Tuning a nanobody against copper resistance protein CopB

The target is copper resistance protein CopB from Alphaproteobacteria, and the sequence used here may be one domain of it.

Target sequence: MESAEVQALYSRAVGVYTDLQVGVRQDVEPYGRTYATVGFESLLPYWFDVEGAAFLSTKGDLLARLEGTYDLRLTNRLILQPRAELNFAAQSTPETRTGSGLSNAELGLRLRYEIRREFAPYIGVSWDRKAGKTADYARARGEDIEATSVVVGIKAFF

Starting nanobody sequence: QVQLVESGGGLVQAGGSLRLSCAASGRGYSIIPTGWFRQAPGKERDIVAAIRNGTDYTYYADSVKGRFTISRDNAKNTVYLQMNSLKPEDTAVYYCNAIVRDYNSGEKYNSWGQGTQVTVSS

This is the structural model for those sequences.
């Protein structure tokens, strides 16, 4: 998968476990587009980190995203993290090969080993599938509508 | 790194009061919310009350509304649970939970205390 986006968000508490967010999203690859963003982040209940957002581009495209992760601590150092992301569009946009409705879904599972809380390598798998007209755009170009990937990384902070 | 230490548990007769404390120690983090949870033998760990750091937002489970009060002392980095009009069904191990953000990375993580026993006799 080859995409890049950057967001700048202002976040304000509206409950014990919930923030509302406003800001901007800038897509860089494969297509440049700028979106105004409103969203939320909440723990529902405190075990799940759930994020949702709506995006409105300068060209009138309306998108939405729903994300969730859950940290299942297996041991003092070993964390299993299921992940899910759903992306939606209100309209079809041929220029970005995005169909209306559900555009794609991503499911993932990461196993993280906390050498320290601030330094934790992980390995995982990711399954990504395009849906609806977004899948149709991909098929028209001879592309697969789903992919399975191995992911490796490090969660680190200072 | 945050460490949470609970205290204030004990044995009390029904109708009595206890005040639980959850002291947070360590450096380089900010606390987003702190919550009190409880787990009776054979039952799931359930939320009791929670407070959002830097705000007046609080949450109480229906079973404890009007009897329990959560508060925070920022100077001591401590969250309190004042438990009044205690009932035998409040008997459980009470755990403190905080969701913290590391100042440098912005990463969030959960931290749990070891728990403190509250026993309410009839």

The site on CopB spans strands and loops. It includes the stretch from Ala13 to Asp19, the hydrophobic residues Leu43, Tyr46 and Trp47, the acidic pair Glu41 and Asp49, and the chain's end from Lys155 to Phe158. Numbering is sequential along each chain and follows no antibody scheme.

Each step edits the best nanobody so far, called the parent. All structures and changes in binding described here are predictions, not measurements.

Step 1. Problem: Does the I99Q/D102N variant bind CopB less well than the parent? Solution: Yes, it is predicted to bind less well, so the parent stays. In CDR3, Gln99 still lies against the target's Tyr17 and Leu43, but its polar amide may suit them less than isoleucine does. Asn102 only grazes the target's Phe157, where Asp102 rests in the parent. Either edit could be responsible.

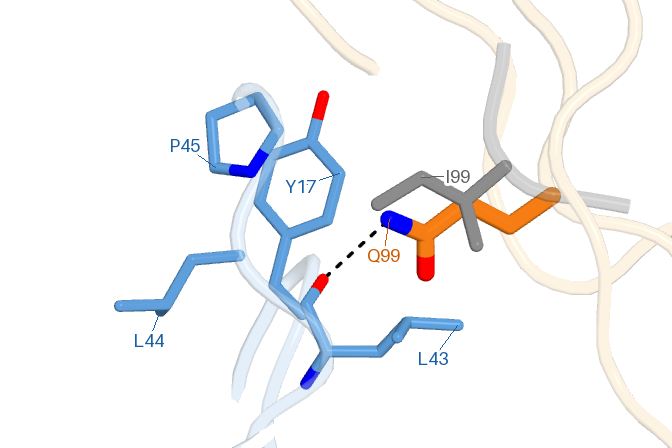
I99Q is shown beside the target's Tyr17 and Leu43, with the old side chain gray, the new one orange and target residues blue. The close-ups each come from a single predicted structure, whose polar contacts are dashed; the text follows the consensus of the predictions, so the two can differ.

Step 2. Problem: Would Y57W/D102Y tighten or loosen the grip on CopB? Solution: Tighten it, by prediction, and both edits carry forward. In CDR2, Trp57 covers the target's Ala13 to Val16 as tyrosine does, and adds a hydrogen bond to the Ala13 backbone. Tyr102 meets the target's Phe157 with an aromatic ring in place of a carboxylate, plausibly a better match. The binder's Asn110 also gains contact with the target's Trp47. The two edits' contributions cannot be separated.

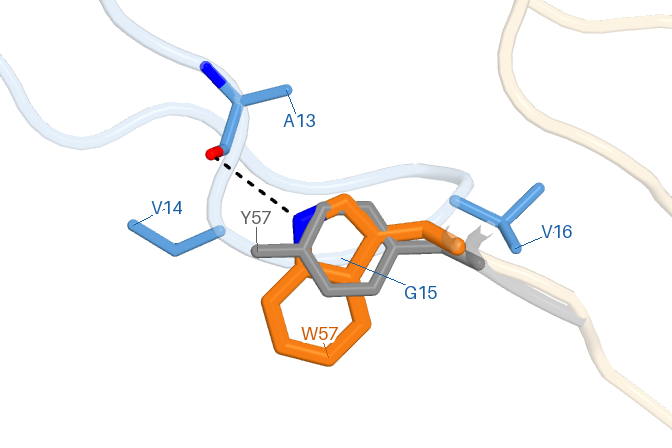
Y57W is shown with the target's Ala13, Val14, Gly15 and Val16.

Step 3. Problem: Is it true that N104S would leave binding unaffected? Solution: No, predicted binding rises, and the edit joins the parent. At this CDR3 position, both asparagine and serine touch the target's Phe158 and hydrogen-bond to its backbone. The contacts do not explain the gain.

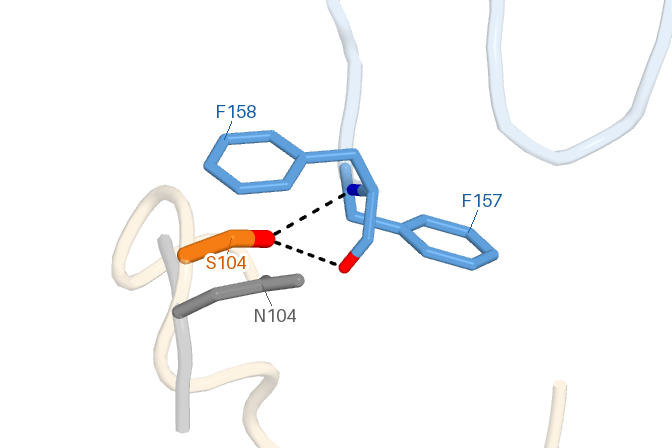
N104S is shown with the target's Phe157 and Phe158.

Step 4. Problem: Does the P33A variant bind less well than the parent? Solution: Yes, its computed binding is weaker, and the edit is set aside. In CDR1, Ala33 keeps proline's contact with the target's Tyr17. Elsewhere some contacts form, but the binder's Lys108 loses its salt bridge to the target's Asp49, and CDR3 loses hydrogen bonds to the target's Lys155 and Ala156. Proline's rigidity may help position the loops in this parent.

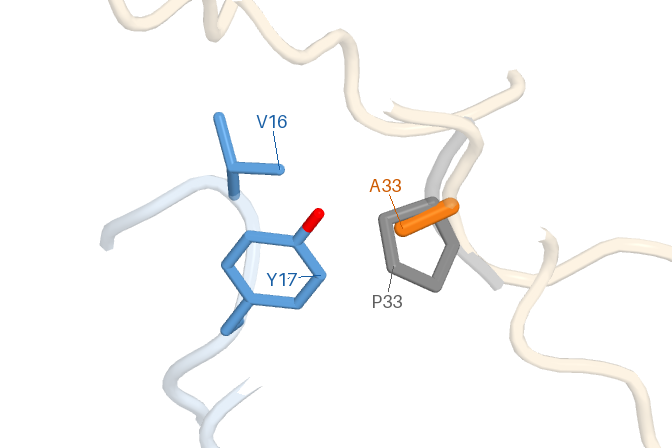
P33A is shown with the target's Val16 and Tyr17.

Step 5. Problem: Would N53S/W57Y/R101Y/Y102D tighten or loosen the grip? Solution: Loosen it greatly, by prediction, so the parent stays. No reliable bound arrangement emerges. Two edits undo step 2, removing Trp57 from the target's Ala13 and Tyr102 from its Phe157. The binder's Asn53 and Arg101 have no steady target contact in the parent, so their part is unclear.

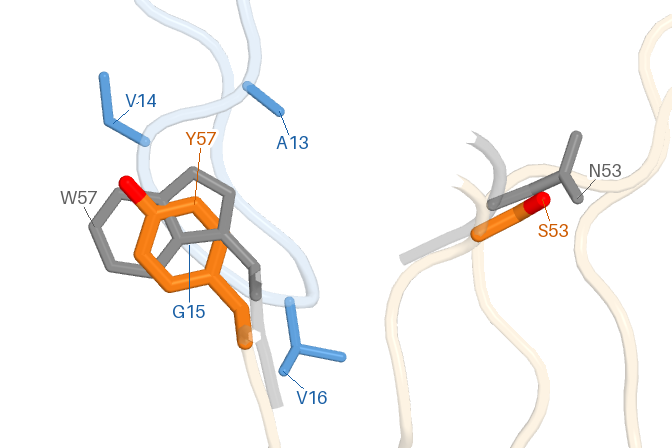
W57Y and N53S are shown with the target's Ala13 to Val16.

Step 6. Problem: Is it true that R52Y/S104D/S105R/N110L would leave binding unaffected? Solution: No, predicted binding drops sharply, and the edits are discarded. The variant cannot be placed on CopB with confidence. In the parent, Arg52 of CDR2 forms a salt bridge with the target's Asp19, which tyrosine cannot do. The other edits alter CDR3 residues that hydrogen-bond to the target's Phe158, Ala156 and Arg117, so any of them could contribute.

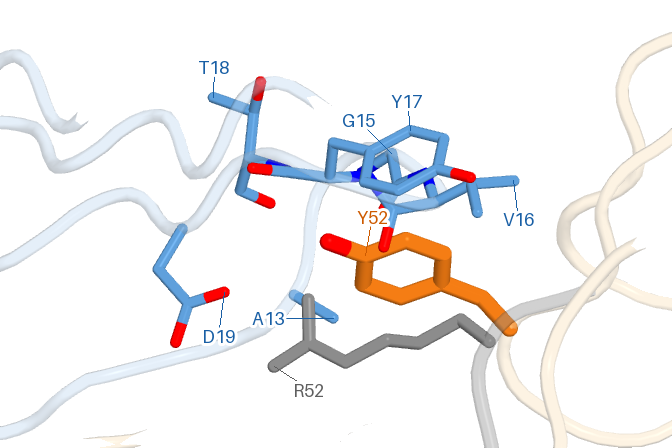
R52Y is laid onto the parent's pose, near the target's Ala13, Gly15, Val16 and Asp19.

Step 7. Problem: Does the P33A/N97R/S105N/N110Q variant bind less well than the parent? Solution: No, it is predicted to bind better, and all four edits carry forward. In CDR3, Asn97 has no steady contact, whereas the longer Arg97 hydrogen-bonds to the target's Tyr17 and Tyr46 backbone and lies against Tyr46. Asn105 keeps serine's bond to the target's Ala156 backbone and adds packing there. Gln110 still touches the target's Trp47 but loses a backbone bond to its Arg117, and Ala33 stays on the target's Tyr17. The reach of Arg97 is a plausible cause, though it is not isolated. P33A, unfavorable alone, may simply be carried along.

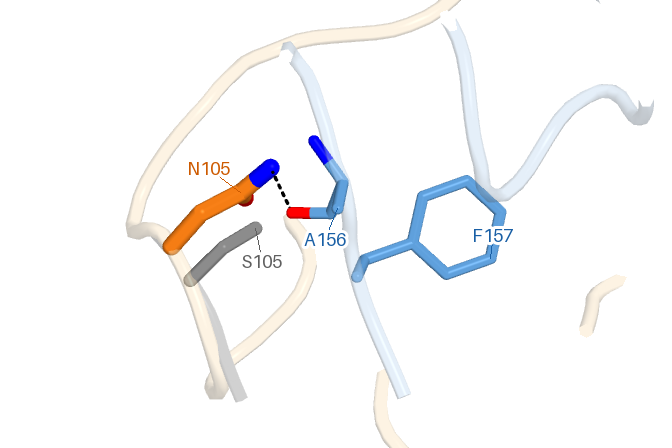
S105N is shown with the target's Ala156 and Phe157.

Step 8. Problem: Would I51W/I99W tighten or loosen the grip? Solution: The modelled grip is far looser, and the parent stays. No dependable complex results. In the parent, Ile99 nestles against the target's Leu43 and Trp47, where tryptophan may be too bulky. Ile51 of CDR2 only brushes the target's Val16, but a large ring there could disturb the nanobody itself.

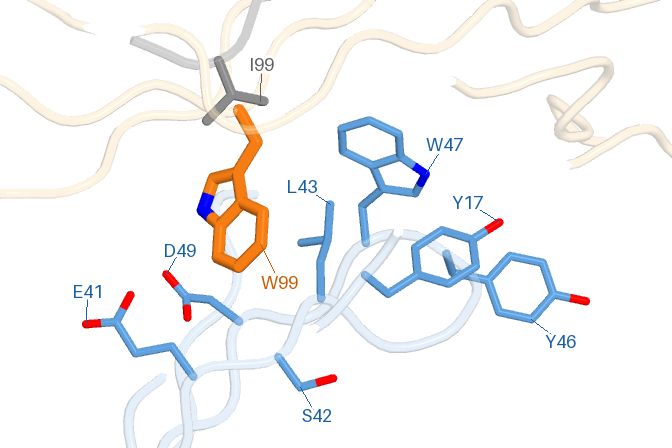
I99W is shown with the target's Tyr17, Leu43, Tyr46 and Trp47.

Step 9. Problem: Is it true that Y59T/S104N/N105S/Y109F would leave binding unaffected? Solution: No, binding is expected to fall steeply, and nothing is kept. Ser105 lacks the bond that Asn105 makes to the target's Ala156 backbone, and S104N reverses the favorable step 3. Thr59 in CDR2 makes fuller contact with the target's Val16. Phe109 in CDR3 stays on the target's Lys155 and Phe157 without tyrosine's hydroxyl. A poorer hold on CopB's end is possible, but no single edit can be blamed.

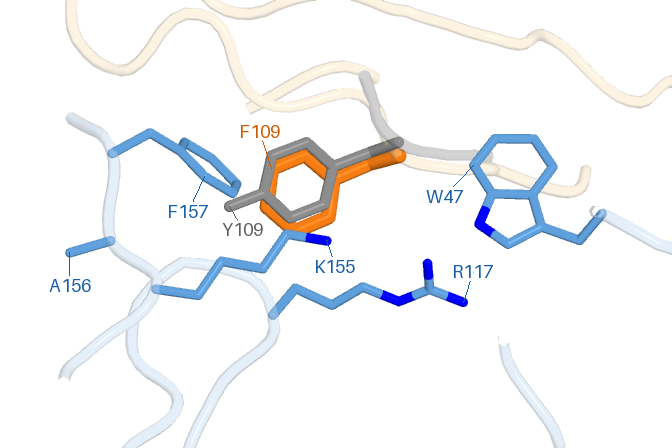
Y109F is shown with the target's Trp47, Arg117, Lys155 and Phe157.

Step 10. Problem: Does the Y59V variant bind less well than the parent? Solution: No, it is predicted to bind about as well, and the parent keeps Tyr59. Tyrosine skims the target's Val16 and Tyr46, while valine settles against Val16. The binder's Arg101 also gains a salt bridge to the target's Glu41. Added contacts evidently need not improve a design.

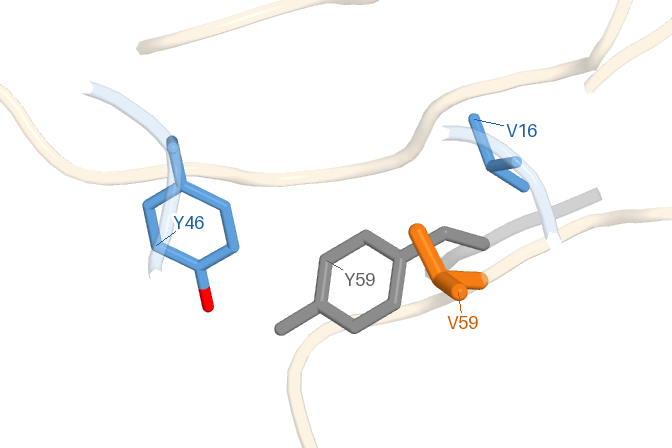
Y59V is shown with the target's Val16 and Tyr46.

Step 11. Problem: Would I51E/Y109F tighten or loosen the grip? Solution: Loosen it a great deal, as computed, so both edits are dropped. Glu51, like isoleucine, hardly meets the target's Val16, yet the binder's Trp57 loses its bond and packing with the target's Ala13. Position 51 usually faces a nanobody's interior, where a charge could distort CDR2. Phe109 keeps the target's Lys155 but loses its Phe157, and since Y109F also appears in step 9, it too remains suspect.

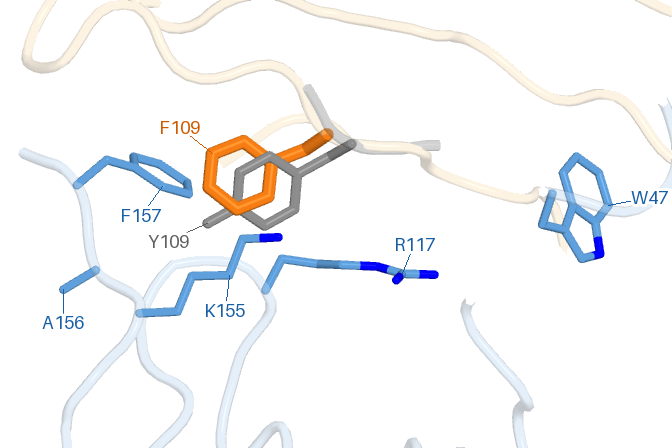
Y109F is shown near the target's Lys155, Ala156 and Phe157.

Step 12. Problem: Is it true that I99S would leave binding unaffected? Solution: No, predicted binding drops severely, and Ile99 stays. This edit alone leaves no trustworthy bound structure. Small, polar serine probably cannot fill isoleucine's place against the target's Leu43 and Trp47. A need for a medium-sized hydrophobic side chain would also fit the glutamine and tryptophan variants in steps 1 and 8.

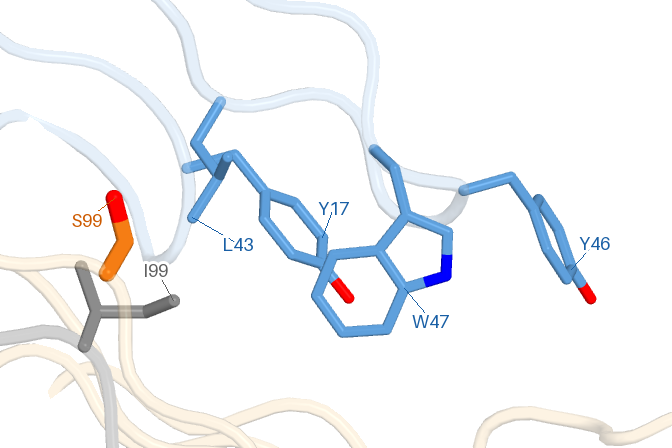
I99S is shown with the target's Tyr17, Leu43, Tyr46 and Trp47.

Step 13. Problem: Does the R52G/S104R/K108R/Y109R variant bind less well than the parent? Solution: Yes, far less well by prediction, and it is discarded. Its position on CopB is uncertain. Gly52 cannot pair with the target's Asp19, and arginines replace both the small Ser104 at the target's Phe158 and the aromatic Tyr109 at its Lys155 and Phe157. Arg108 retains the charge that Lys108 offers the target's Glu41 and Asp49, though in a different shape. The individual costs are unknown.

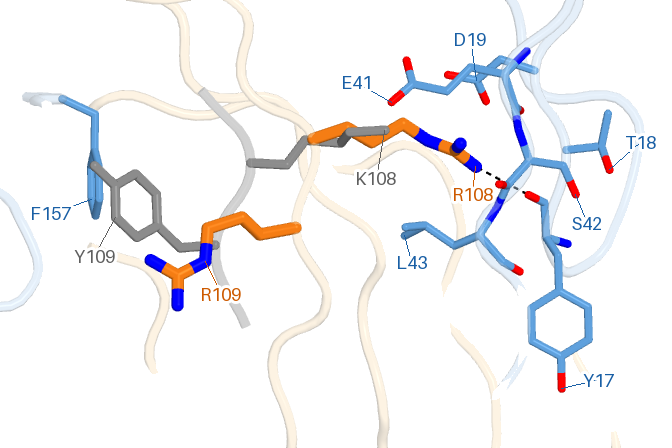
K108R and Y109R are shown with target residues including Asp19, Glu41, Leu43 and Phe157.

Step 14. Problem: Would Y29F tighten or loosen the grip? Solution: Likely neither, as predicted binding is about level, and the parent stays. Neither ring at this CDR1 position steadily touches CopB, which may be why the hydroxyl is dispensable. Contacts shift elsewhere, mostly around the target's Trp47, with no clear net effect.

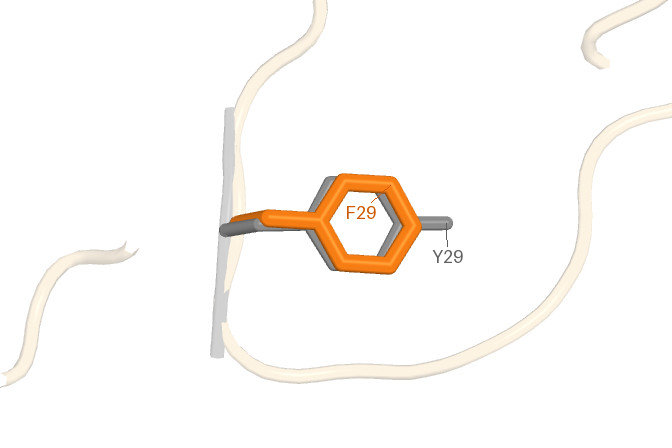
Y29F is shown with no target residue close enough to be drawn.

Step 15. Problem: Is it true that A33P/R52Y/N105Y/S111F would leave binding unaffected? Solution: No, computed binding falls a long way, and the parent stays. No convincing complex is found. As in step 6, Tyr52 cannot supply the salt bridge to the target's Asp19. Bulky rings also replace Asn105 at the target's Ala156 and Ser111 near its Arg117, and may crowd them. Pro33 suits earlier parents, making it a less likely cause.

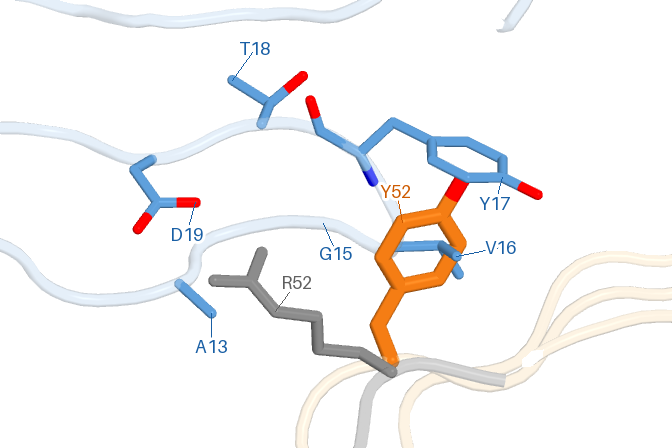
R52Y is overlaid on the parent's pose, with the target's Ala13 and Gly15 to Asp19.

Step 16. Problem: Does the R97L/Y102I/S104Y/Y109E variant bind less well than the parent? Solution: Yes, its predicted binding is much weaker, and no edit is kept. With no reliable placement, only the parent's contacts offer clues. Leu97 cannot make arginine's hydrogen bonds to the target's Tyr17 and Tyr46. Ile102 and Glu109 take two aromatic partners from the target's Phe157, and Tyr104 may be too large beside its Phe158.

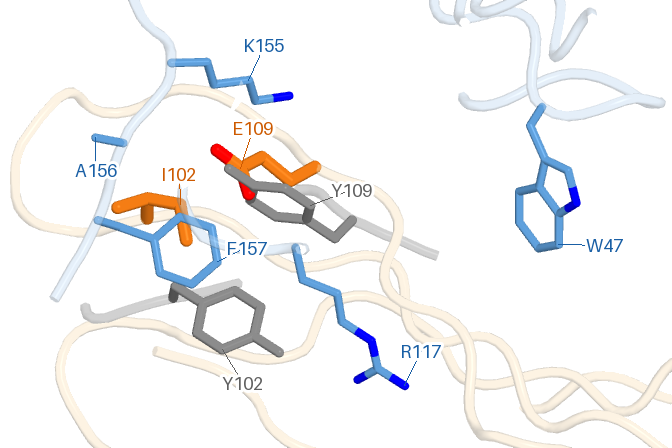
Y109E and Y102I are shown with the target's Trp47, Arg117, Lys155 and Phe157.

The best design overall comes from step 7 and carries P33A/Y57W/N97R/D102Y/N104S/S105N/N110Q. It is predicted to bind far better than the starting nanobody, with a confidently modelled interface.

Final sequence: QVQLVESGGGLVQAGGSLRLSCAASGRGYSIIATGWFRQAPGKERDIVAAIRNGTDWTYYADSVKGRFTISRDNAKNTVYLQMNSLKPEDTAVYYCRAIVRYYSNGEKYQSWGQGTQVTVSS

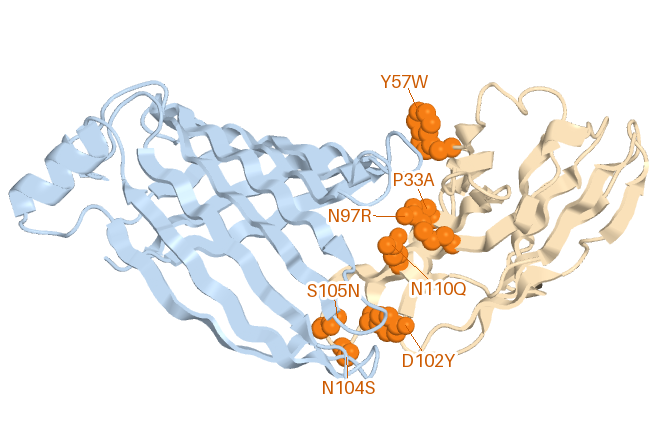
The final complex is shown with the target pale blue, the binder pale orange and side chains that differ from the start as orange spheres.

The predictions favor a medium-sized hydrophobic residue at binder position 99, against the target's Leu43 and Trp47, and serine over asparagine at 104, beside its Phe158. Single edits support both preferences. Combined edits and modelled contacts suggest the rest. Positive charges at binder positions 52 and 108 pair with the target's Asp19 and with its Glu41 and Asp49, while tyrosines at 102 and 109 meet its Phe157. The binder's Trp57, Arg97 and Asn105 hydrogen-bond to the target backbone at Ala13, Tyr46 and Ala156, respectively.

The predictions tolerate Y29F and Y59V, and disfavor P33A on its own. They argue against polar or oversized residues at binder position 99. Variants that replace Arg52, Ile51 or Tyr109 all fare far worse, though always alongside other edits, so keeping those three is the cautious choice.